# Replacing antibody residues at the surface of a flavin reductase

The surface covered by this antibody Fv consisted of an acidic loop, part of a neighbouring helix, and adjoining strands and loops. It belonged to a flavin reductase family protein from Actinomycetes.

Target sequence: MSRLAGGVALVAAHDPDEGAAGEDVGMTATAFLSVSLTPPMVLISVRTGSRMGDLLEGQPLWAVSVLAEGQRQTAGRFAMRNRISDRLLFADLPHERGPRSGAPLVTGALANVECRTASRVEAGDHTLVIGHVLAAHLPSPGARPLIHFKGRYETLG

Starting design: VH: EVQLVESGGGLVQPGGSLKLSCAASGFTFSDYPMNWVRQAPGKGLEWVARILTKRNNYDTYYADSVKDRFTISRDDSKNTAYLQMNNLKTEDTAVYYCARLEKDRGRSGYYWGQGTLVTVSS VL: QTVVTQEPSLTVSPGGTVTLTCGSSTGAVTETLYPNWVQQKPGQAPRGLIGSTSLKGSGTPARFSGSLLGGKAALTLSGVQPEDEAEYYCLLIQGALRVFGGGTKLTVL

Co-folded model of the target and the binder:
Amino acid sequence: MSRLAGGVALVAAHDPDEGAAGEDVGMTATAFLSVSLTPPMVLISVRTGSRMGDLLEGQPLWAVSVLAEGQRQTAGRFAMRNRISDRLLFADLPHERGPRSGAPLVTGALANVECRTASRVEAGDHTLVIGHVLAAHLPSPGARPLIHFKGRYETLG
Amino acid sequence: EVQLVESGGGLVQPGGSLKLSCAASGFTFSDYPMNWVRQAPGKGLEWVARILTKRNNYDTYYADSVKDRFTISRDDSKNTAYLQMNNLKTEDTAVYYCARLEKDRGRSGYYWGQGTLVTVSS
Amino acid sequence: QTVVTQEPSLTVSPGGTVTLTCGSSTGAVTETLYPNWVQQKPGQAPRGLIGSTSLKGSGTPARFSGSLLGGKAALTLSGVQPEDEAEYYCLLIQGALRVFGGGTKLTVL
């Protein structure tokens, strides 16, 4: 799988039951796929029992930001084991509140997609979450994508 | 099976104090924020207070009607939430419920206790 | 100081369909207010029915469905049963606060 080049995304959702006005949760992902055009639908893969996995069991609203090459540090920080809290990570990350999802949308990303869960499929130690696209935005349409290949973050040149 | 059992209700005079308990079982209590909700006789539900988990420093929030008079607390080692009610007024007469958000897979809502009656009367 | 507004009472015949609504003084109700529906039968504790607009709670009968309708949260009962006679509360999440509506008394005649 490390030989499969892919775009890097940040999956984010808001937990309204934690913190003063709620709390944001994030994870980096390379398993982000378009699965339907009519209606527009996408898929993410989330580790069962993770913070994001548990949140998405009761939170149908989430977002995906497709990361640009200049956002490598962001991707790395959300991918770390034993990382600092997601609240602190989002405090350092320029983002806007998604109006349809309530989730943070990364500023400067290639694209932001806001979603509502349509269905879920257990797949071993992961859950596939299929979502209806509620809105899509192109904050930096000319930016180059961040790529994951051979266990490292790369660029397209 | 999730269970929430309130206790400590009773008759008290205006200006008095009372402490309610909510004993929890059937789930990992320390993972969940807890709420108190009350219902005056013949009236609707009114949210009263919420306490967060240890990871959110046990922060507390209150409805304006009870702020500075009521204190929500919890003891995770005893799986119990508390509501300390001071300077009670006749309008505080209600059934008091503890409630927890349902976070089970693919479902949402609140689990509720059976309630405990507080009567504030001279 | 958000006010959550519900119909004070509604009547429906057994087998009929009824829709309860939940509006907010702050504007249109969206999924980001996480509308919840709570059932309370006479003399009983409340019971969660619907969370996050449309997600059914444990043991919620199939005849209950949640949605957004015309800028309000909506609870639709299709094929109403006599045991559905109850008070129904809408709950909206606003920051750190939870705000209940005044409740709708549903009478099944």

All structures and the effects of all replacements were computed, not measured. Numbering is sequential along each chain, and antibody residues are marked VH or VL. Each design was built on the running best, initially the starting design.

## VL E to Y at position 31 and Y to L at position 34

With these CDR-L1 replacements, binding was expected to decrease sharply relative to the running best. VL E31 had formed a salt bridge with target R116, while VL Y34 lay against target P16 and hydrogen-bonded to Q59. The variant could not be placed reliably, so its contacts were unknown, and it was dropped.

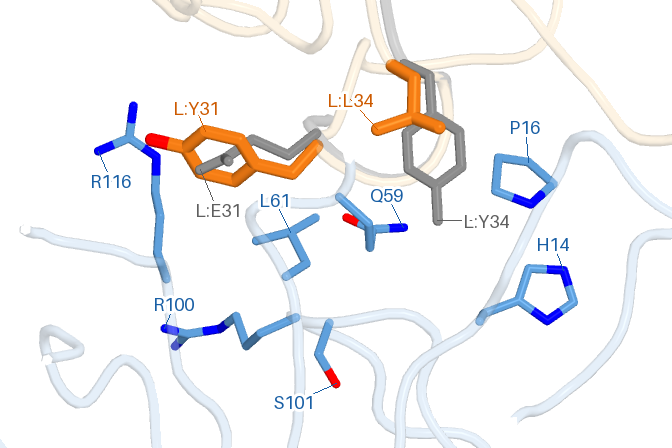
VL E to Y at position 31 and Y to L at position 34 near target P16, Q59 and R116, with old side chains gray, new ones orange and target residues blue. In every panel, a dashed line is a polar contact in that particular model; the text counts only contacts that most of the models share.

## VH R to I at position 105

Next to the running best, this CDR-H3 variant was predicted to bind better. Isoleucine gave up a salt bridge to target E57 and found no lasting contact, but VH K103 gained a salt bridge to target D17. The benefit may therefore have been indirect. This became the running best.

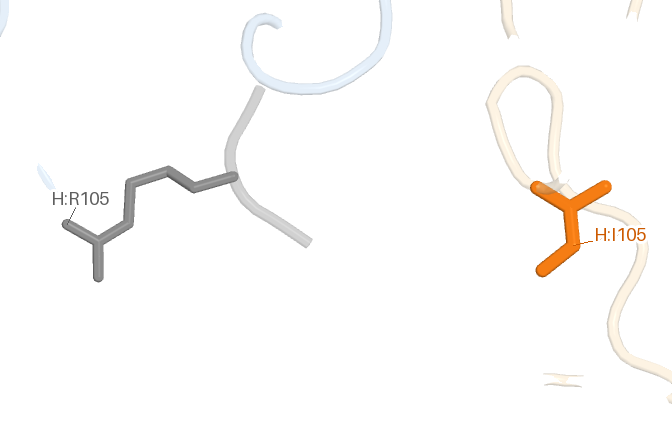
VH R to I at position 105, with the old binder laid onto the new pose and no target residue close enough to draw.

## VH M to I at position 34, L to R at 101 and I to R at 105; VL L to Q at 33

This variant's modelled affinity was higher than that of the running best. VH L101 had only grazed target D17, whereas arginine lay against it and paired with its negative charge. That plausibly helped, although no design isolated it. The restored VH R105 hydrogen-bonded through its backbone to target E57, and VH I34 and VL Q33 made no lasting contact. All four replacements were carried forward.

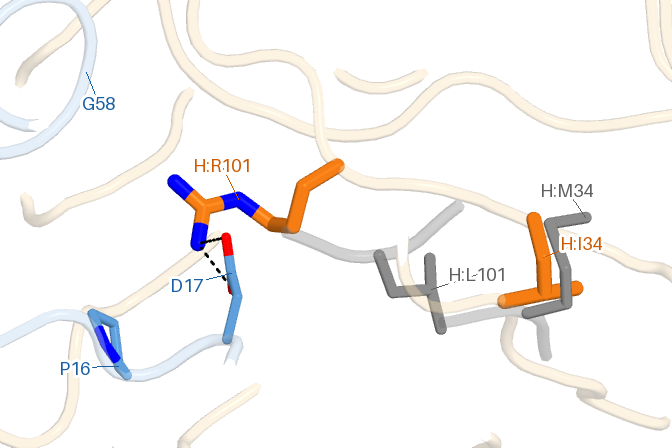
VH L to R at position 101 and M to I at position 34, with target P16, D17 and G58.

## VH R to E at position 105

After this charge reversal, binding was expected to stay level with the running best. Glutamate kept the hydrogen bond to target E57. That bond used the antibody's backbone, which may explain why an opposite side-chain charge was tolerated. Arginine stayed.

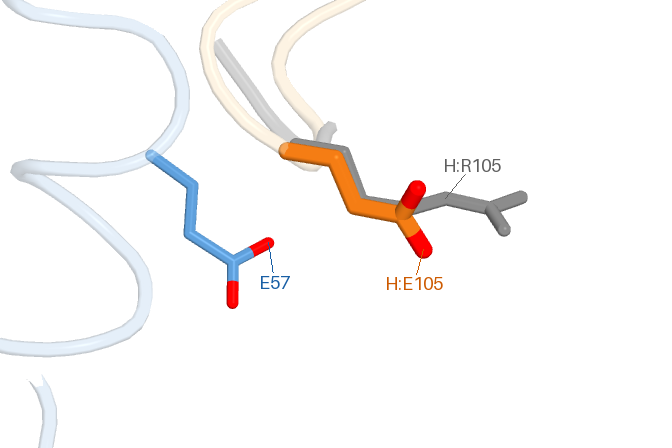
VH R to E at position 105 beside target E57.

## VL L to W at position 55

Compared with the running best, this CDR-L2 variant was predicted to bind about equally well. Leucine had rested on target P60, and tryptophan spread across target E57 to P60 and T117. Covering more surface brought no evident advantage, so leucine remained.

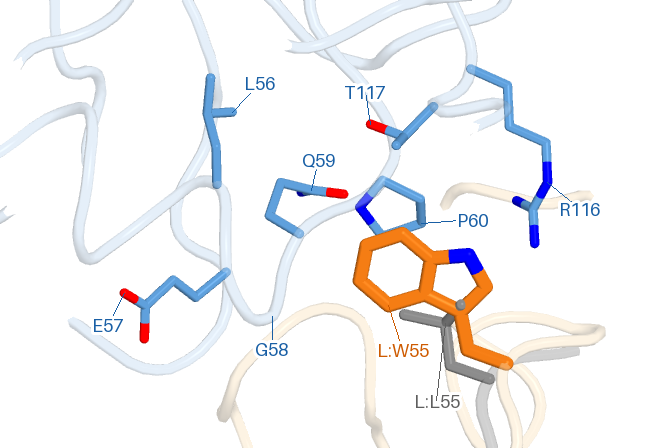
VL L to W at position 55, with target E57 to P60 and T117.

## VH N to L at position 56 and R to V at 101; VL Y to F at 34 and S to V at 52

Computed affinity was far lower than that of the running best. VH L56 lost hydrogen bonds to target E18 and E23, VH V101 lost the salt bridge to target D17, and VL F34 lacked the hydroxyl that had reached target Q59. VL V52 added contacts with target L61 and R116. The polar losses probably outweighed these additions, and the set was discarded.

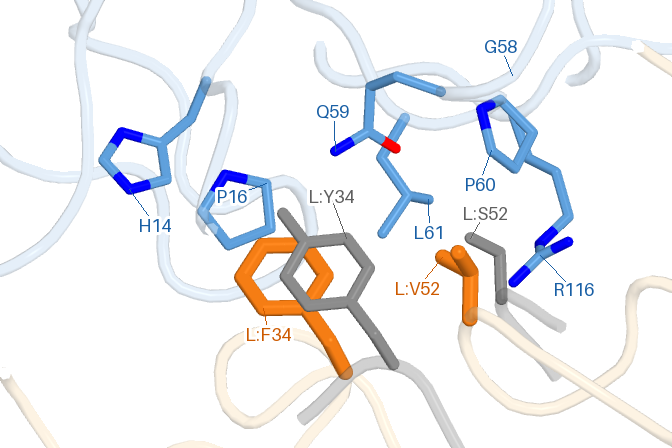
VL Y to F at position 34 and S to V at position 52, with target P16, Q59, P60 and R116.

## VH K to R at position 103 and S to N at position 108

Once these CDR-H3 replacements were made, binding was expected to increase relative to the running best. VH K103 had paired with target D17, and arginine, whose charged group is broader, reached D15 as well. VH N108 turned a faint contact with target G58 into a hydrogen bond to its backbone. Either could have helped, and both entered the running best.

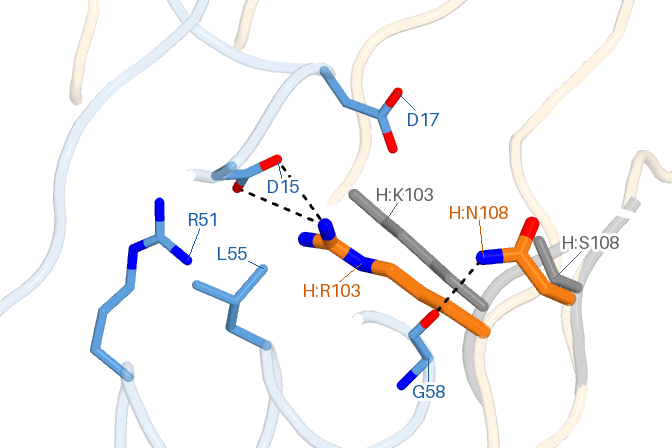
VH K to R at position 103 and S to N at position 108, with target D15, D17 and G58.

## VH R to W at position 101; VL Y to L at position 34

Next to the new running best, this variant was predicted to bind far worse. Tryptophan only brushed target D17, with no charge to sustain the salt bridge. Leucine still met target P16 but lost the hydrogen bond to Q59. Hydrophobic bulk seemed a poor substitute for polar pairing, and neither replacement was kept.

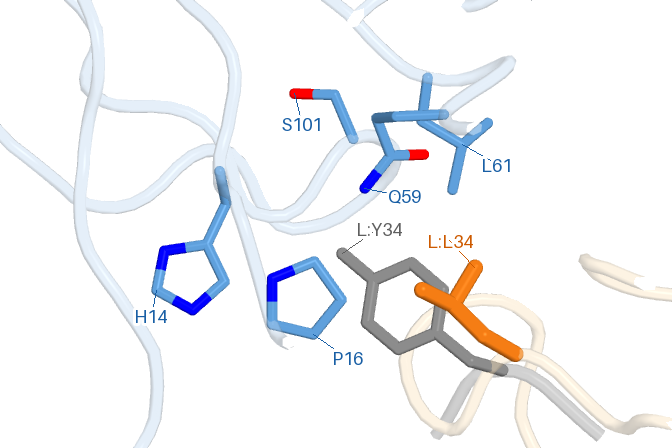
VL Y to L at position 34, with target P16 and Q59.

## VL E to W at position 31 and T to D at position 32

This variant's predicted affinity was lower than that of the running best. Tryptophan lay along target L61 and P99 to G102 and hydrogen-bonded to the P99 backbone, but forfeited the salt bridge to R116. VL D32 lost threonine's glancing contacts. The added surface apparently did not repay these losses, and the pair was dropped.

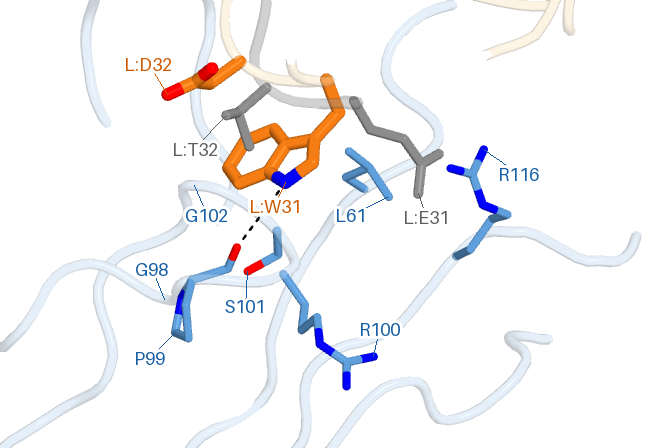
VL E to W at position 31 and T to D at position 32, with target L61, P99 to G102 and R116.

## VH R to K at position 55, R to L at 103 and D to R at 104; VL S to N at 54

With this set, binding was expected to fall far below that of the running best. VH K55 kept the salt bridge to target E23 but not to E18, and VH L103 lost those to target D15 and D17. VH R104 scarcely reached target E57, while VL N54 gained a hydrogen bond to target R116. Reduced charge pairing with the acidic loop was the likely cost, and nothing was retained.

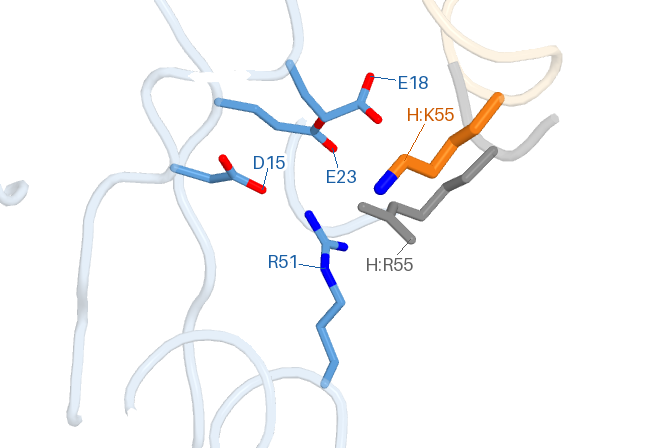
VH R to K at position 55, with target E18, E23 and R51.

## VH D to G at position 104; VL A to S at position 96

Beside the running best, this variant was modelled as binding about equally well. Glycine removed a negative charge near target E57. Serine still touched target A20 but lost alanine's backbone hydrogen bond to it. The effects may have cancelled or both been small, and the running best stood.

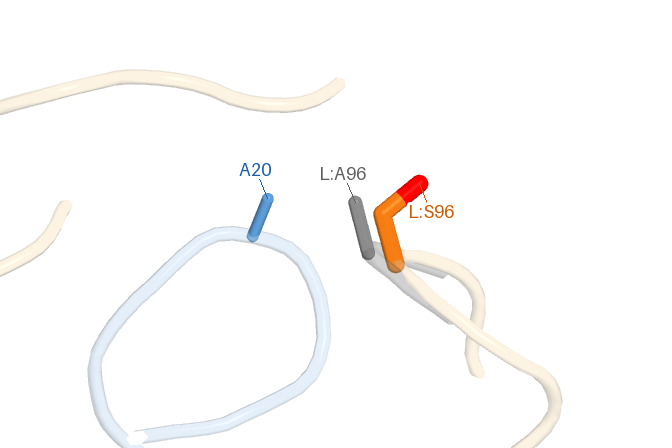
VL A to S at position 96 beside target A20.

## VL G to A at position 95

Computed affinity for this CDR-L3 variant was about the same as that of the running best. Both residues merely skimmed target A20 and A21. VH R105 lost a salt bridge to target E122, suggesting that this pairing mattered little. Glycine stayed.

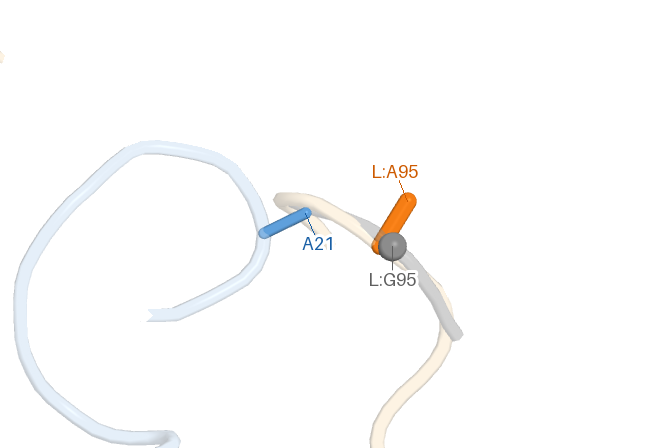
VL G to A at position 95 beside target A21.

## VH R to L at position 50

With leucine at this CDR-H2 position, binding was expected to decrease relative to the running best. Arginine had hydrogen-bonded to the backbone of target D17, G19 and A20. Leucine's side chain cannot donate such bonds and made no stable contact. This lone replacement pointed to arginine as an anchor for the loop, and arginine remained.

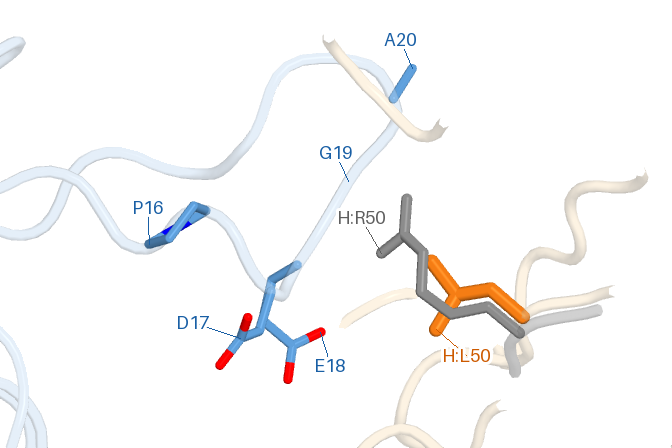
VH R to L at position 50, with target P16 to A20.

## VH D to R at position 104, R to P at 105 and R to T at 107; VL E to D at 31

Against the running best, this variant was predicted to bind worse. VL D31 preserved the contacts with target L61 and R116. VH P105 met target E57 in place of arginine's pairing with E122, while VH R104 and VH T107 made little or no contact. Elsewhere, VH R103 lost target D15 and VH N56 lost target E23, so altering CDR-H3 may have disturbed other positions. The set was dropped.

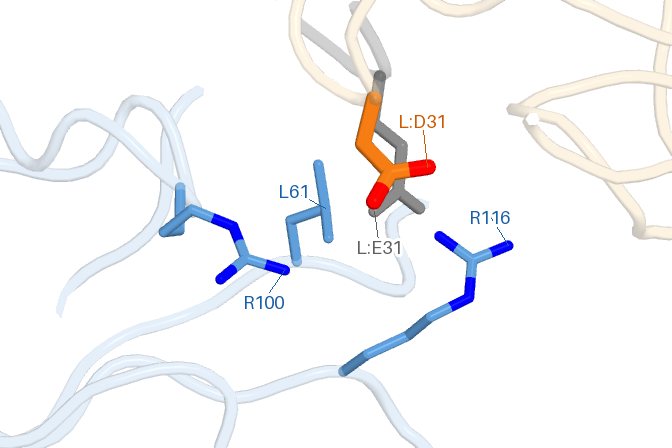
VL E to D at position 31, with target L61 and R116.

## VH R to E at position 55; VL Y to N at position 34

Modelled affinity was lower than that of the running best. VH R55 had paired with target E18 and E23, whereas glutamate, presumably repelled by them, held no contact. VL N34 hardly reached target P16 and lost the bond to Q59. Either loss could account for the result, and neither replacement was kept.

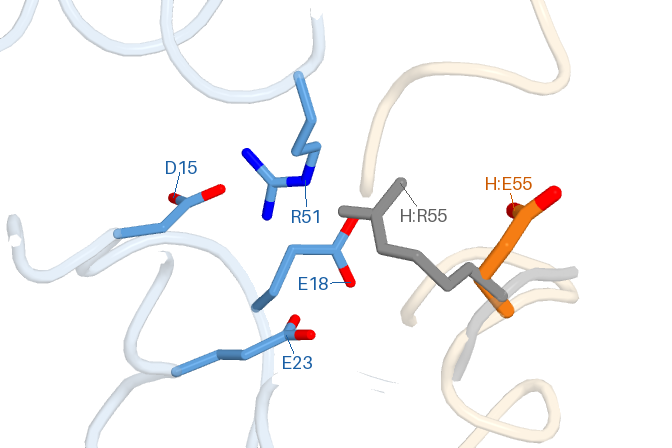
VH R to E at position 55, with target E18, E23 and R51.

## VH R to Y at position 103; VL Y to I at position 34

After these replacements, binding was expected to drop steeply relative to the running best. VH Y103 leaned on target G58, giving up the salt bridges to D15 and D17. VL I34 touched target P16 but could not hydrogen-bond to Q59. Lost polar contacts were again the probable cause, and the pair was discarded.

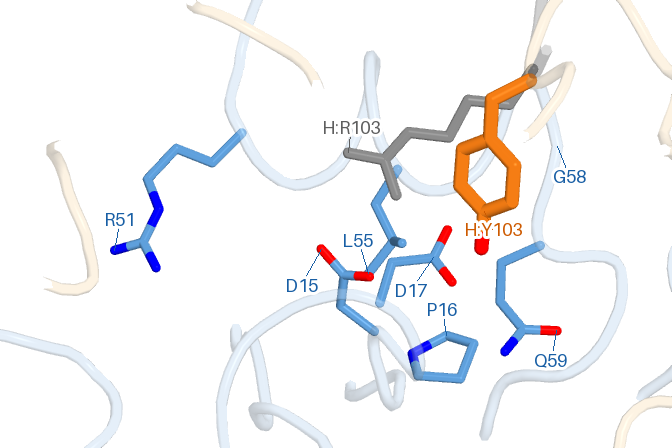
VH R to Y at position 103, with target D15, D17 and G58.

## VL S to R at position 52 and G to Q at position 95

Next to the running best, this variant was predicted to bind far worse. VL R52 kept contact with target P60 and added a salt bridge to D17 and a hydrogen bond to the G58 backbone, while VL Q95 stayed peripheral. However, VH R50, VH T53 and VH N56 lost contacts with target G19, E18 and E23, respectively. The long arginine may have shifted the fit, though its effect was not isolated. Neither replacement was kept.

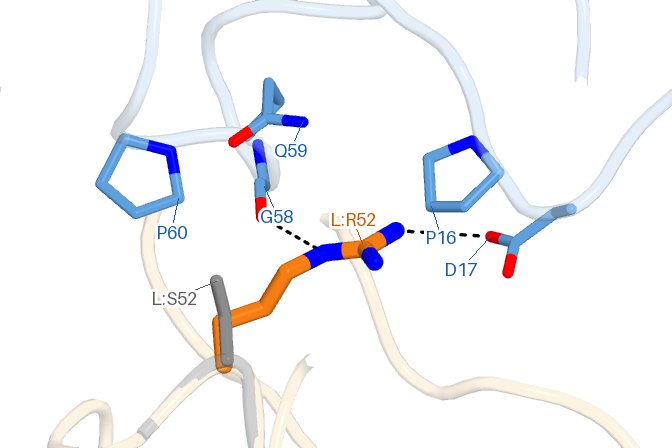
VL S to R at position 52, with target D17, G58 and P60.

## The final design

The overall best was the design that introduced VH R103 and VH N108. It also carried VH I34, VH R101 and VL Q33, with VH position 105 back at its original arginine. It was predicted to bind far better than the starting design, through a confidently modelled interface.

Final design: VH: EVQLVESGGGLVQPGGSLKLSCAASGFTFSDYPINWVRQAPGKGLEWVARILTKRNNYDTYYADSVKDRFTISRDDSKNTAYLQMNNLKTEDTAVYYCARRERDRGRNGYYWGQGTLVTVSS VL: QTVVTQEPSLTVSPGGTVTLTCGSSTGAVTETQYPNWVQQKPGQAPRGLIGSTSLKGSGTPARFSGSLLGGKAALTLSGVQPEDEAEYYCLLIQGALRVFGGGTKLTVL

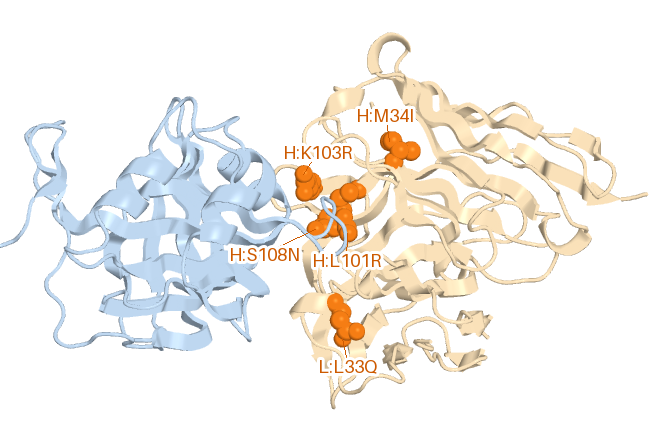
The whole final complex, with the target pale blue, the binder pale orange and side chains that differ from the start as orange spheres.

## What this target wants from a binder

The predictions favored arginines around the target's acidic loop: VH R101 at target D17, VH R103 at target D15 and D17, VH R55 at target E18 and E23, and VH R50 along the loop's backbone. Of these, only VH R50 was tested alone.

Nearby, the favored design offered a hydrogen-bonding amide at VH position 108 for target G58, an acid at VL position 31 for target R116, and tyrosine at VL position 34 for target P16 and Q59. Every design lacking that tyrosine fared worse, although each carried other replacements.

The predictions tolerated some variation at VH position 105 and VL positions 55 and 95. They disfavored trading central polar contacts for hydrophobic bulk, facing the acidic loop with another acid, and adding a salt bridge at the expense of the CDR-H2 contacts.